# Changing a minibinder against cytokinin riboside 5'-monophosphate phosphoribohydrolase

A leucine on one strand of the target, cytokinin riboside 5'-monophosphate phosphoribohydrolase, offers a binder both a backbone to pair with and a side chain to lean on. Acidic residues lie around it. All structures here are computed, and every gain or loss in binding is a prediction rather than a measurement.

Target: MAAICVFCASSTTLEQRWLDLAAQTGRHLAERGHTLVSGGGRVGMMGTVTEGARAAGGHTLGIIPQYLVDLEVADEASDELIVTGDMADRKNVMIDRSDAFITLPGGLGTLDELFEVWTTATLDVHRKPLILLDPDGFYDGLLHWLGTLTDQKFVRPAAMDLLLVARTVPEAVDLIEKTLAAGPRPPSGAASGTASPAEQ

Starting minibinder, 73 residues: HAKSTVEYKAKDLERVGEKKWRVDFFINGRSDSTYIGLEPELLAGKLVTIIIEEFPSGKRYVTIIIRPDPDAQ

This is the structural model for those sequences.
């Protein structure tokens, strides 16, 4: 059992296939005995992933900033809801309360969350696995562009390797379970070819 | 920096407005209060934990944790 955070869109105008993917993700996590951690809203893919987990009997934890509570979009049916003062605290609590992360197709808010978790992983703030779910090449353009940053040495290969890519929901959860079963990855400094820090 | 944690059954929270609730707490040896902004529907049948962090600058952070009240029917 793990707490798995899902980053996804909250837009209400998305095609049904994205809502179906969100529902599948929530359902699959619950069926595998995992807790869903989400942004705490009840609309769009975010609401759909939460309902998918809940309908399958899964435990749901929502983390929502006060300003979204004021907009009356909080998911009141969550098994636990944490209201934070701002978006920065929300991201910090989502990272703290989660063992792993899955990023679904989404927009700017989804990518903001992805890059927060990814950057903090490169800085060894945490060693938790992060999965990009890339169905049908949705993220191909982003991944190609990120590759150019590695070619130009803005992003080290070791940092790029921290982002795992899956094409299906079962594959994403399989990767998480495998990574968590292997134990924490070593510190990034140890992976740079220097002697590993003694079991710090 | 100082931290206070208080817990209420939602039915015991003092309502002071449509979406406004008063929370009393102790911090640094003194009594104080704050207000939280929540829809009544969000609180119904719930247990509410409020975490207050106060910094020397005077800045205050409030985190609210809402979960089912095990005693609610």
């Amino acid at each position: 059992m793990a707490a798995i955070c899902v980053f996804c869109a909250s837009s209400t105008t998305l095609e049904q296939r994205w809502l179906d993917l969100a529902a599948q993700t929530g359902r699959h996590l619950a069926e595998r005995g995992h807790t869903l951690v989400s942004g705490g809203g009840r609309v769009g893919m975010m609401g759909t992933v939460t309902e998918g987990a809940r309908a399958a009997g899964g435990h749901t934890l929502g983390i929502i900033p006060q300003y979204l509570v004021d907009l009356e979009v909080a998911d009141e049916a969550s098994d636990e809801l944490i209201v934070t003062g701002d978006m920065a605290d929300r991201k910090n609590v989502m990272i703290d309360r989660s063992d792993a992360f899955i990023t679904l197709p989404g927009g700017l808010g989804t990518l903001d969350e992805l890059f927060e978790v990814w950057t903090t992983a490169t800085l060894d703030v945490h060693r938790k696995p992060l999965i990009l779910l890339d169905p049908d090449g949705f993220y191909d353009g982003l991944l190609h562009w990120l590759g150019t940053l590695t070619d130009q040495k803005f992003v080290r290969p070791a940092a790029m390797d921290l982002l795992l890519v899956a094409r299906t929901v079962p594959e994403a959860v399989d990767l998480i379970e495998k990574t968590l079963a292997a134990g924490p990855r070593p510190p990034s400094g140890a992976a740079s070819g220097t002697a590993s820090p003694a079991e710090q | 920096h100082a931290k206070s944690t208080v817990e209420y059954k939602a039915k015991d929270l003092e309502r002071v407005g449509e979406k406004k609730w008063r929370v009393d707490f102790f911090i640094n040896g003194r009594s104080d209060s704050t207000y939280i902004g929540l829809e009544p529907e969000l609180l119904a049948g719930k247990l509410v934990t409020i975490i207050i962090e106060e910094f020397p600058s005077g800045k205050r952070y409030v985190t609210i944790i809402i979960r089912p009240d095990p005693d609610a029917q």

The binder's fifth strand pairs with that target strand, binder I64 and I66 making backbone hydrogen bonds to target V83 and L81. Each design makes one change to the incumbent, the best design so far, and replaces it only by ranking better.

## E41->H

What does histidine do in place of binder E41, a loop residue that grazes target E76?

The change is predicted to be neutral. H41 hydrogen-bonds to E76, but this brings no evident advantage.

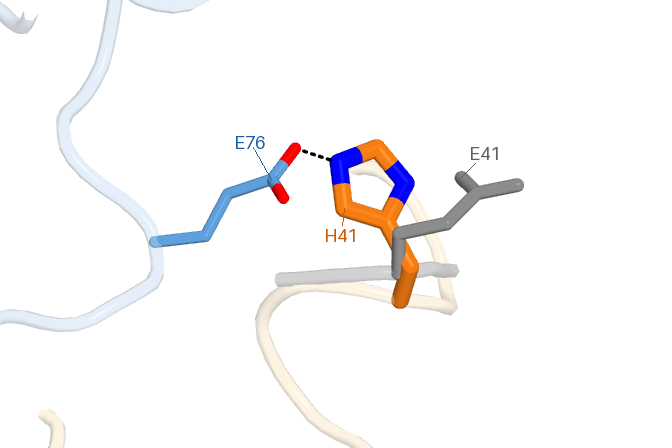
E41->H beside target E76, with the old side chain gray, the new one orange and target residues blue. These views use one predicted model apiece and draw its polar contacts as dashes; the text goes by what most predictions agree on, which may be fewer bonds.

## L38->V

Binder L38, on the third strand, brushes target V69 and V83. How does the shorter valine fare?

It ranks level with the incumbent. V38 brushes only V69, suggesting that the light touch on V83 matters little.

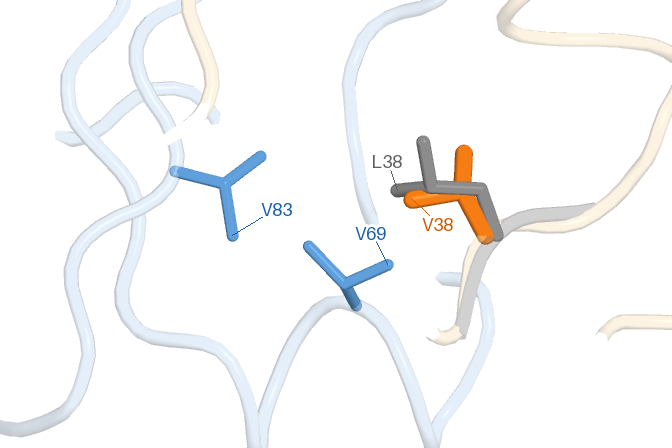
L38->V with target V69 and V83.

## E41->D

What if binder E41, just within reach of target E76, is shortened to aspartate?

The calculation has no real preference. D41 keeps both the faint contact and the negative charge, so the target probably meets much the same surface.

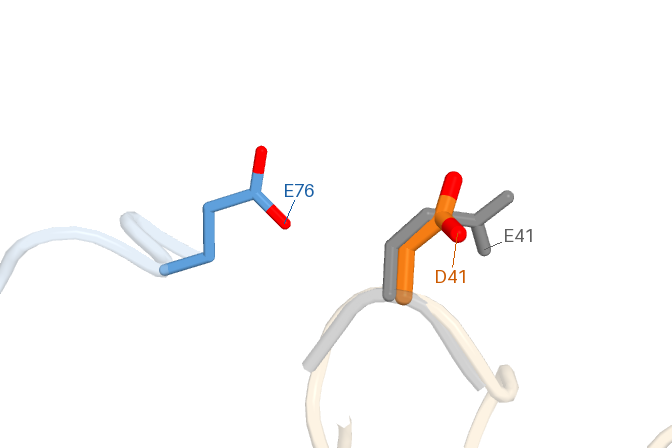
E41->D with target E76.

## L42->A

Binder loop residue L42 rests against target A74 and E76. What follows from trimming it to alanine?

The design is far less likely to bind, by the model, and no reliable binding arrangement emerges. A methyl group presumably cannot cover the stretch of target loop that leucine does.

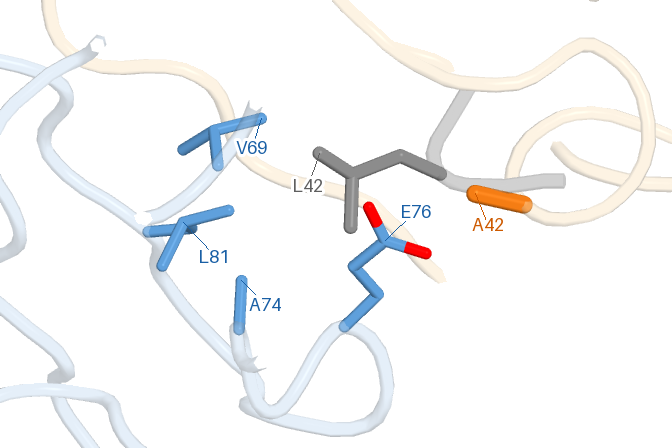
L42->A with target V69, A74, E76 and L81.

## R67->Q

How does glutamine compare with binder R67, which skims target D79 and E80 from the fifth strand?

It ranks worse. Q67 has no consistent target contact, binder K46 loses its hydrogen bond to the target E76 backbone, and binder I65 comes away from E80. Arginine's charge may help hold the strand near these acids despite the slight contact.

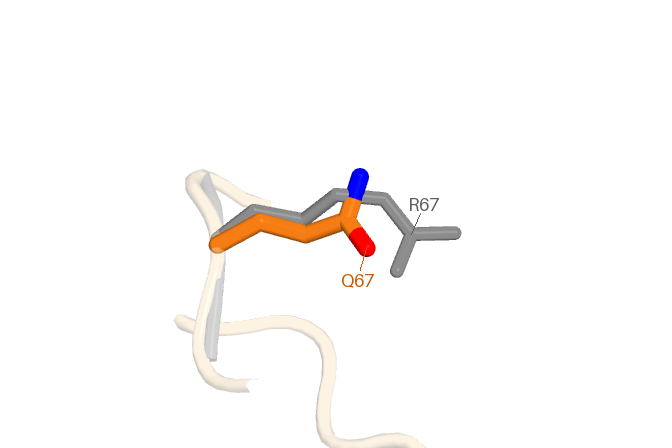
R67->Q, with the old binder superposed on the new pose and no target residue near enough to draw.

## I66->Y

Binder I66 meets target L81 through both backbone and side chain. What happens with tyrosine at this fifth-strand position?

The change is predicted to diminish binding sharply. The binder cannot be placed with confidence, so the reason is uncertain, but the large ring may not fit where the strands pair.

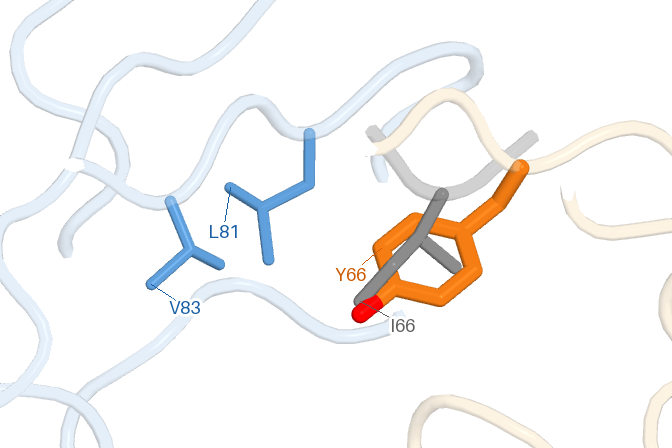
I66->Y with target L81 and V83.

## I65->N

On the same strand, binder I65 lies against target E80 and I82. What does a polar asparagine do there?

It is strongly disfavored by the calculation. N65 keeps both contacts and adds a hydrogen bond to E80, yet binder I64 and I66 lose their packing against target V83 and L81, and binder K46 loses its bond to target E76. A nonpolar, beta-branched residue may be what keeps this strand seated.

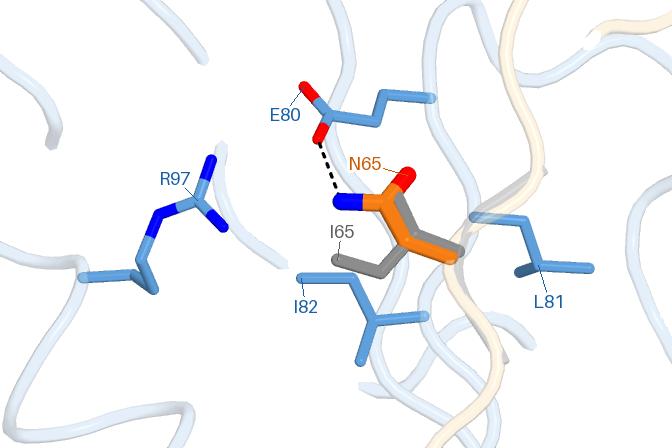
I65->N with target E80, L81, I82 and R97.

## I66->W

What if tryptophan replaces binder I66, the strand partner of target L81?

The design ranks far worse. W66 lies against target S78 and L81, but the backbone hydrogen bond is gone and the binder sits differently. As with tyrosine, aromatic bulk seems to disrupt the pairing.

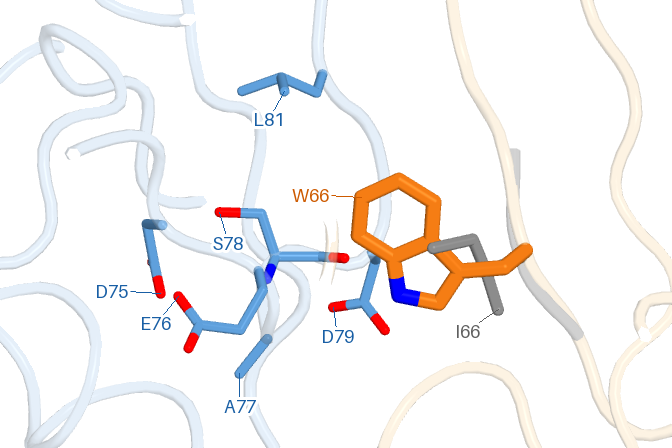
I66->W, with the old binder superposed on the new pose, beside target D75, E76, A77, S78, D79 and L81.

## I65->V

How does valine serve in place of binder I65, against target E80 and I82?

Predicted binding is about unchanged, and V65 retains both contacts. Unlike asparagine, valine shares isoleucine's nonpolar, strand-favoring character, which appears to be enough.

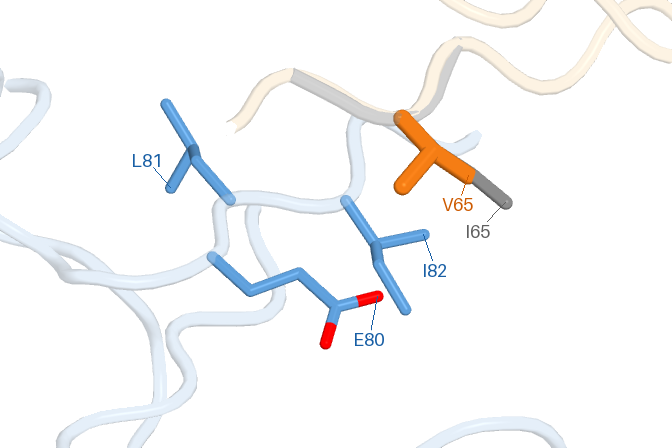
I65->V with target E80, L81 and I82.

## L42->Q

Binder L42 covers A74 and E76 in a target loop. What is the effect of glutamine there?

The change is predicted to be highly deleterious. Q42 only grazes target V69, A74 and E76. Binder K46 loses its hydrogen bond to E76, and binder E41 now lies close to that residue's like charge. Together with the alanine result, this suggests that the position needs both bulk and a nonpolar surface.

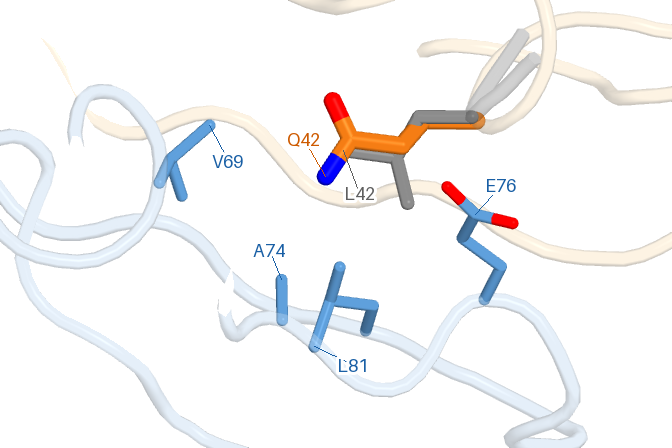
L42->Q with target V69, A74, E76 and L81.

## V62->F

Binder V62, on the fifth strand, lightly touches target V83, T84 and G85. What comes of enlarging it to phenylalanine?

By the model, this design is less likely to bind. F62 touches the same residues just as lightly, so the contacts do not explain the loss.

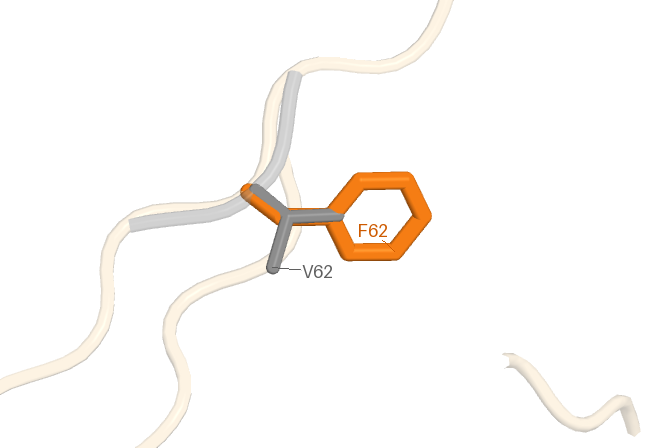
V62->F, with no target residue near enough to draw.

## G37->R

Binder G37, on the third strand, hydrogen-bonds through its backbone to target Q66. What happens when it becomes arginine?

The change is predicted to boost binding, and this design becomes the incumbent. R37 keeps the backbone bond, lies along Q66 and forms a salt bridge with target D70. The gain probably comes from a long, positive side chain reaching helix surface that glycine cannot.

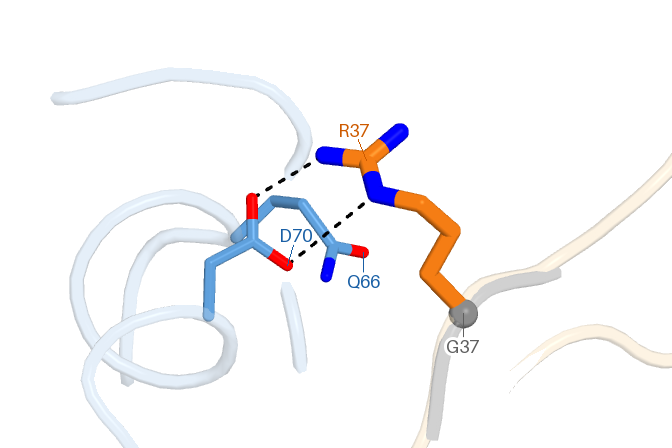
G37->R with target Q66 and D70.

## I64->L

With R37 in place, how does leucine compare with binder I64, which pairs with and presses against target V83?

The two designs rank about equally. L64 preserves the backbone bond and the packing, so this fifth-strand position seems to accept either shape.

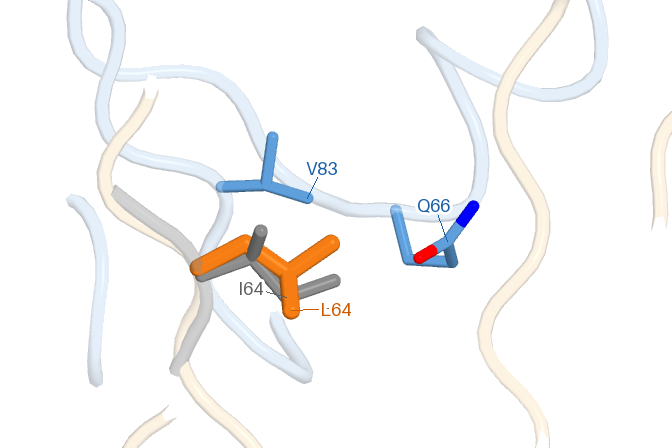
I64->L with target Q66 and V83.

## E41->K

What does reversing the charge do at binder E41, on the fringe of target E76?

Lysine is favored by the calculation and joins R37 in the incumbent. K41 settles against E76 and forms a salt bridge, though it also approaches the positive target R42. Since histidine and aspartate make little difference, the benefit likely depends on a full positive charge within reach of E76.

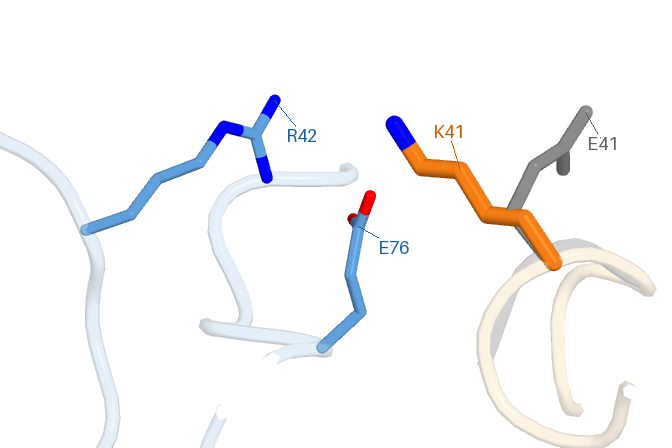
E41->K with target R42 and E76.

## Y61->R

Binder Y61, on the fifth strand, makes glancing contact with target D86. How does arginine fare there?

It is predicted to be beneficial and is carried forward. R61 rests against D89 in a target helix and forms a salt bridge with it, while binder P68 gains contact with target D79. The new charge pair may steady the strand along its length.

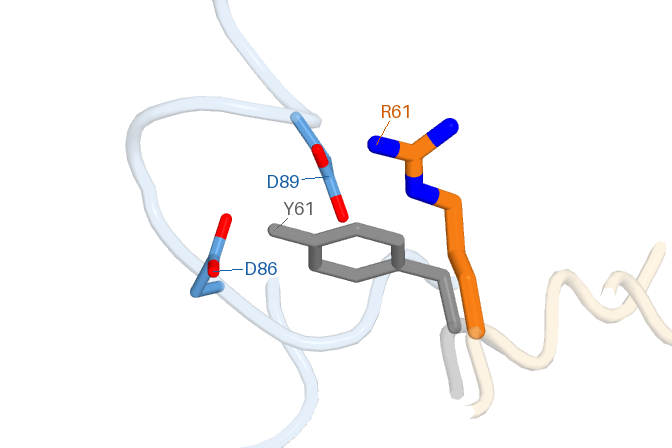
Y61->R with target D86 and D89.

## G37->R + E41->K + Y61->R

The best design overall carries these three changes and ranks far better than the start. Its interface is predicted with confidence. The salt bridges of binder R37 and R61 persist, whereas K41 still lies against target E76 but shows no salt bridge, making that pairing less certain.

Final sequence: HAKSTVEYKAKDLERVGEKKWRVDFFINGRSDSTYIRLEPKLLAGKLVTIIIEEFPSGKRRVTIIIRPDPDAQ

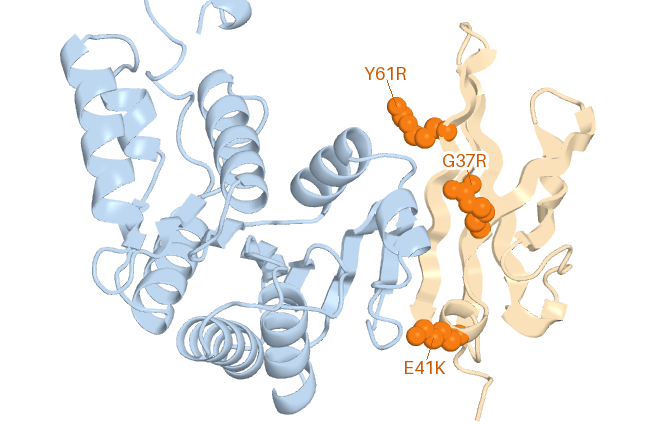
The final complex, with the target pale blue, the binder pale orange and the side chains of G37->R + E41->K + Y61->R as orange spheres.

## What does this target want from a binder?

The predictions favor a binder strand that pairs with target L81 and V83 and carries aliphatic side chains: isoleucine or leucine at 64, isoleucine or valine at 65, and isoleucine at 66. Beside it, they favor leucine at binder position 42, covering target A74 and E76.

Around that core, they favor long, positive side chains facing the target's acids: binder R37 toward D70, K41 toward E76, R61 toward D89, and R67 near D79 and E80. Binder K19 also pairs with target E72, and binder K46 bonds to the E76 backbone, though neither is varied here.

They disfavor aromatic rings at binder positions 62 and 66, asparagine at 65, alanine or glutamine at 42, and glutamine at 67. An added hydrogen bond is not enough to improve predicted binding, especially when nearby packing is lost.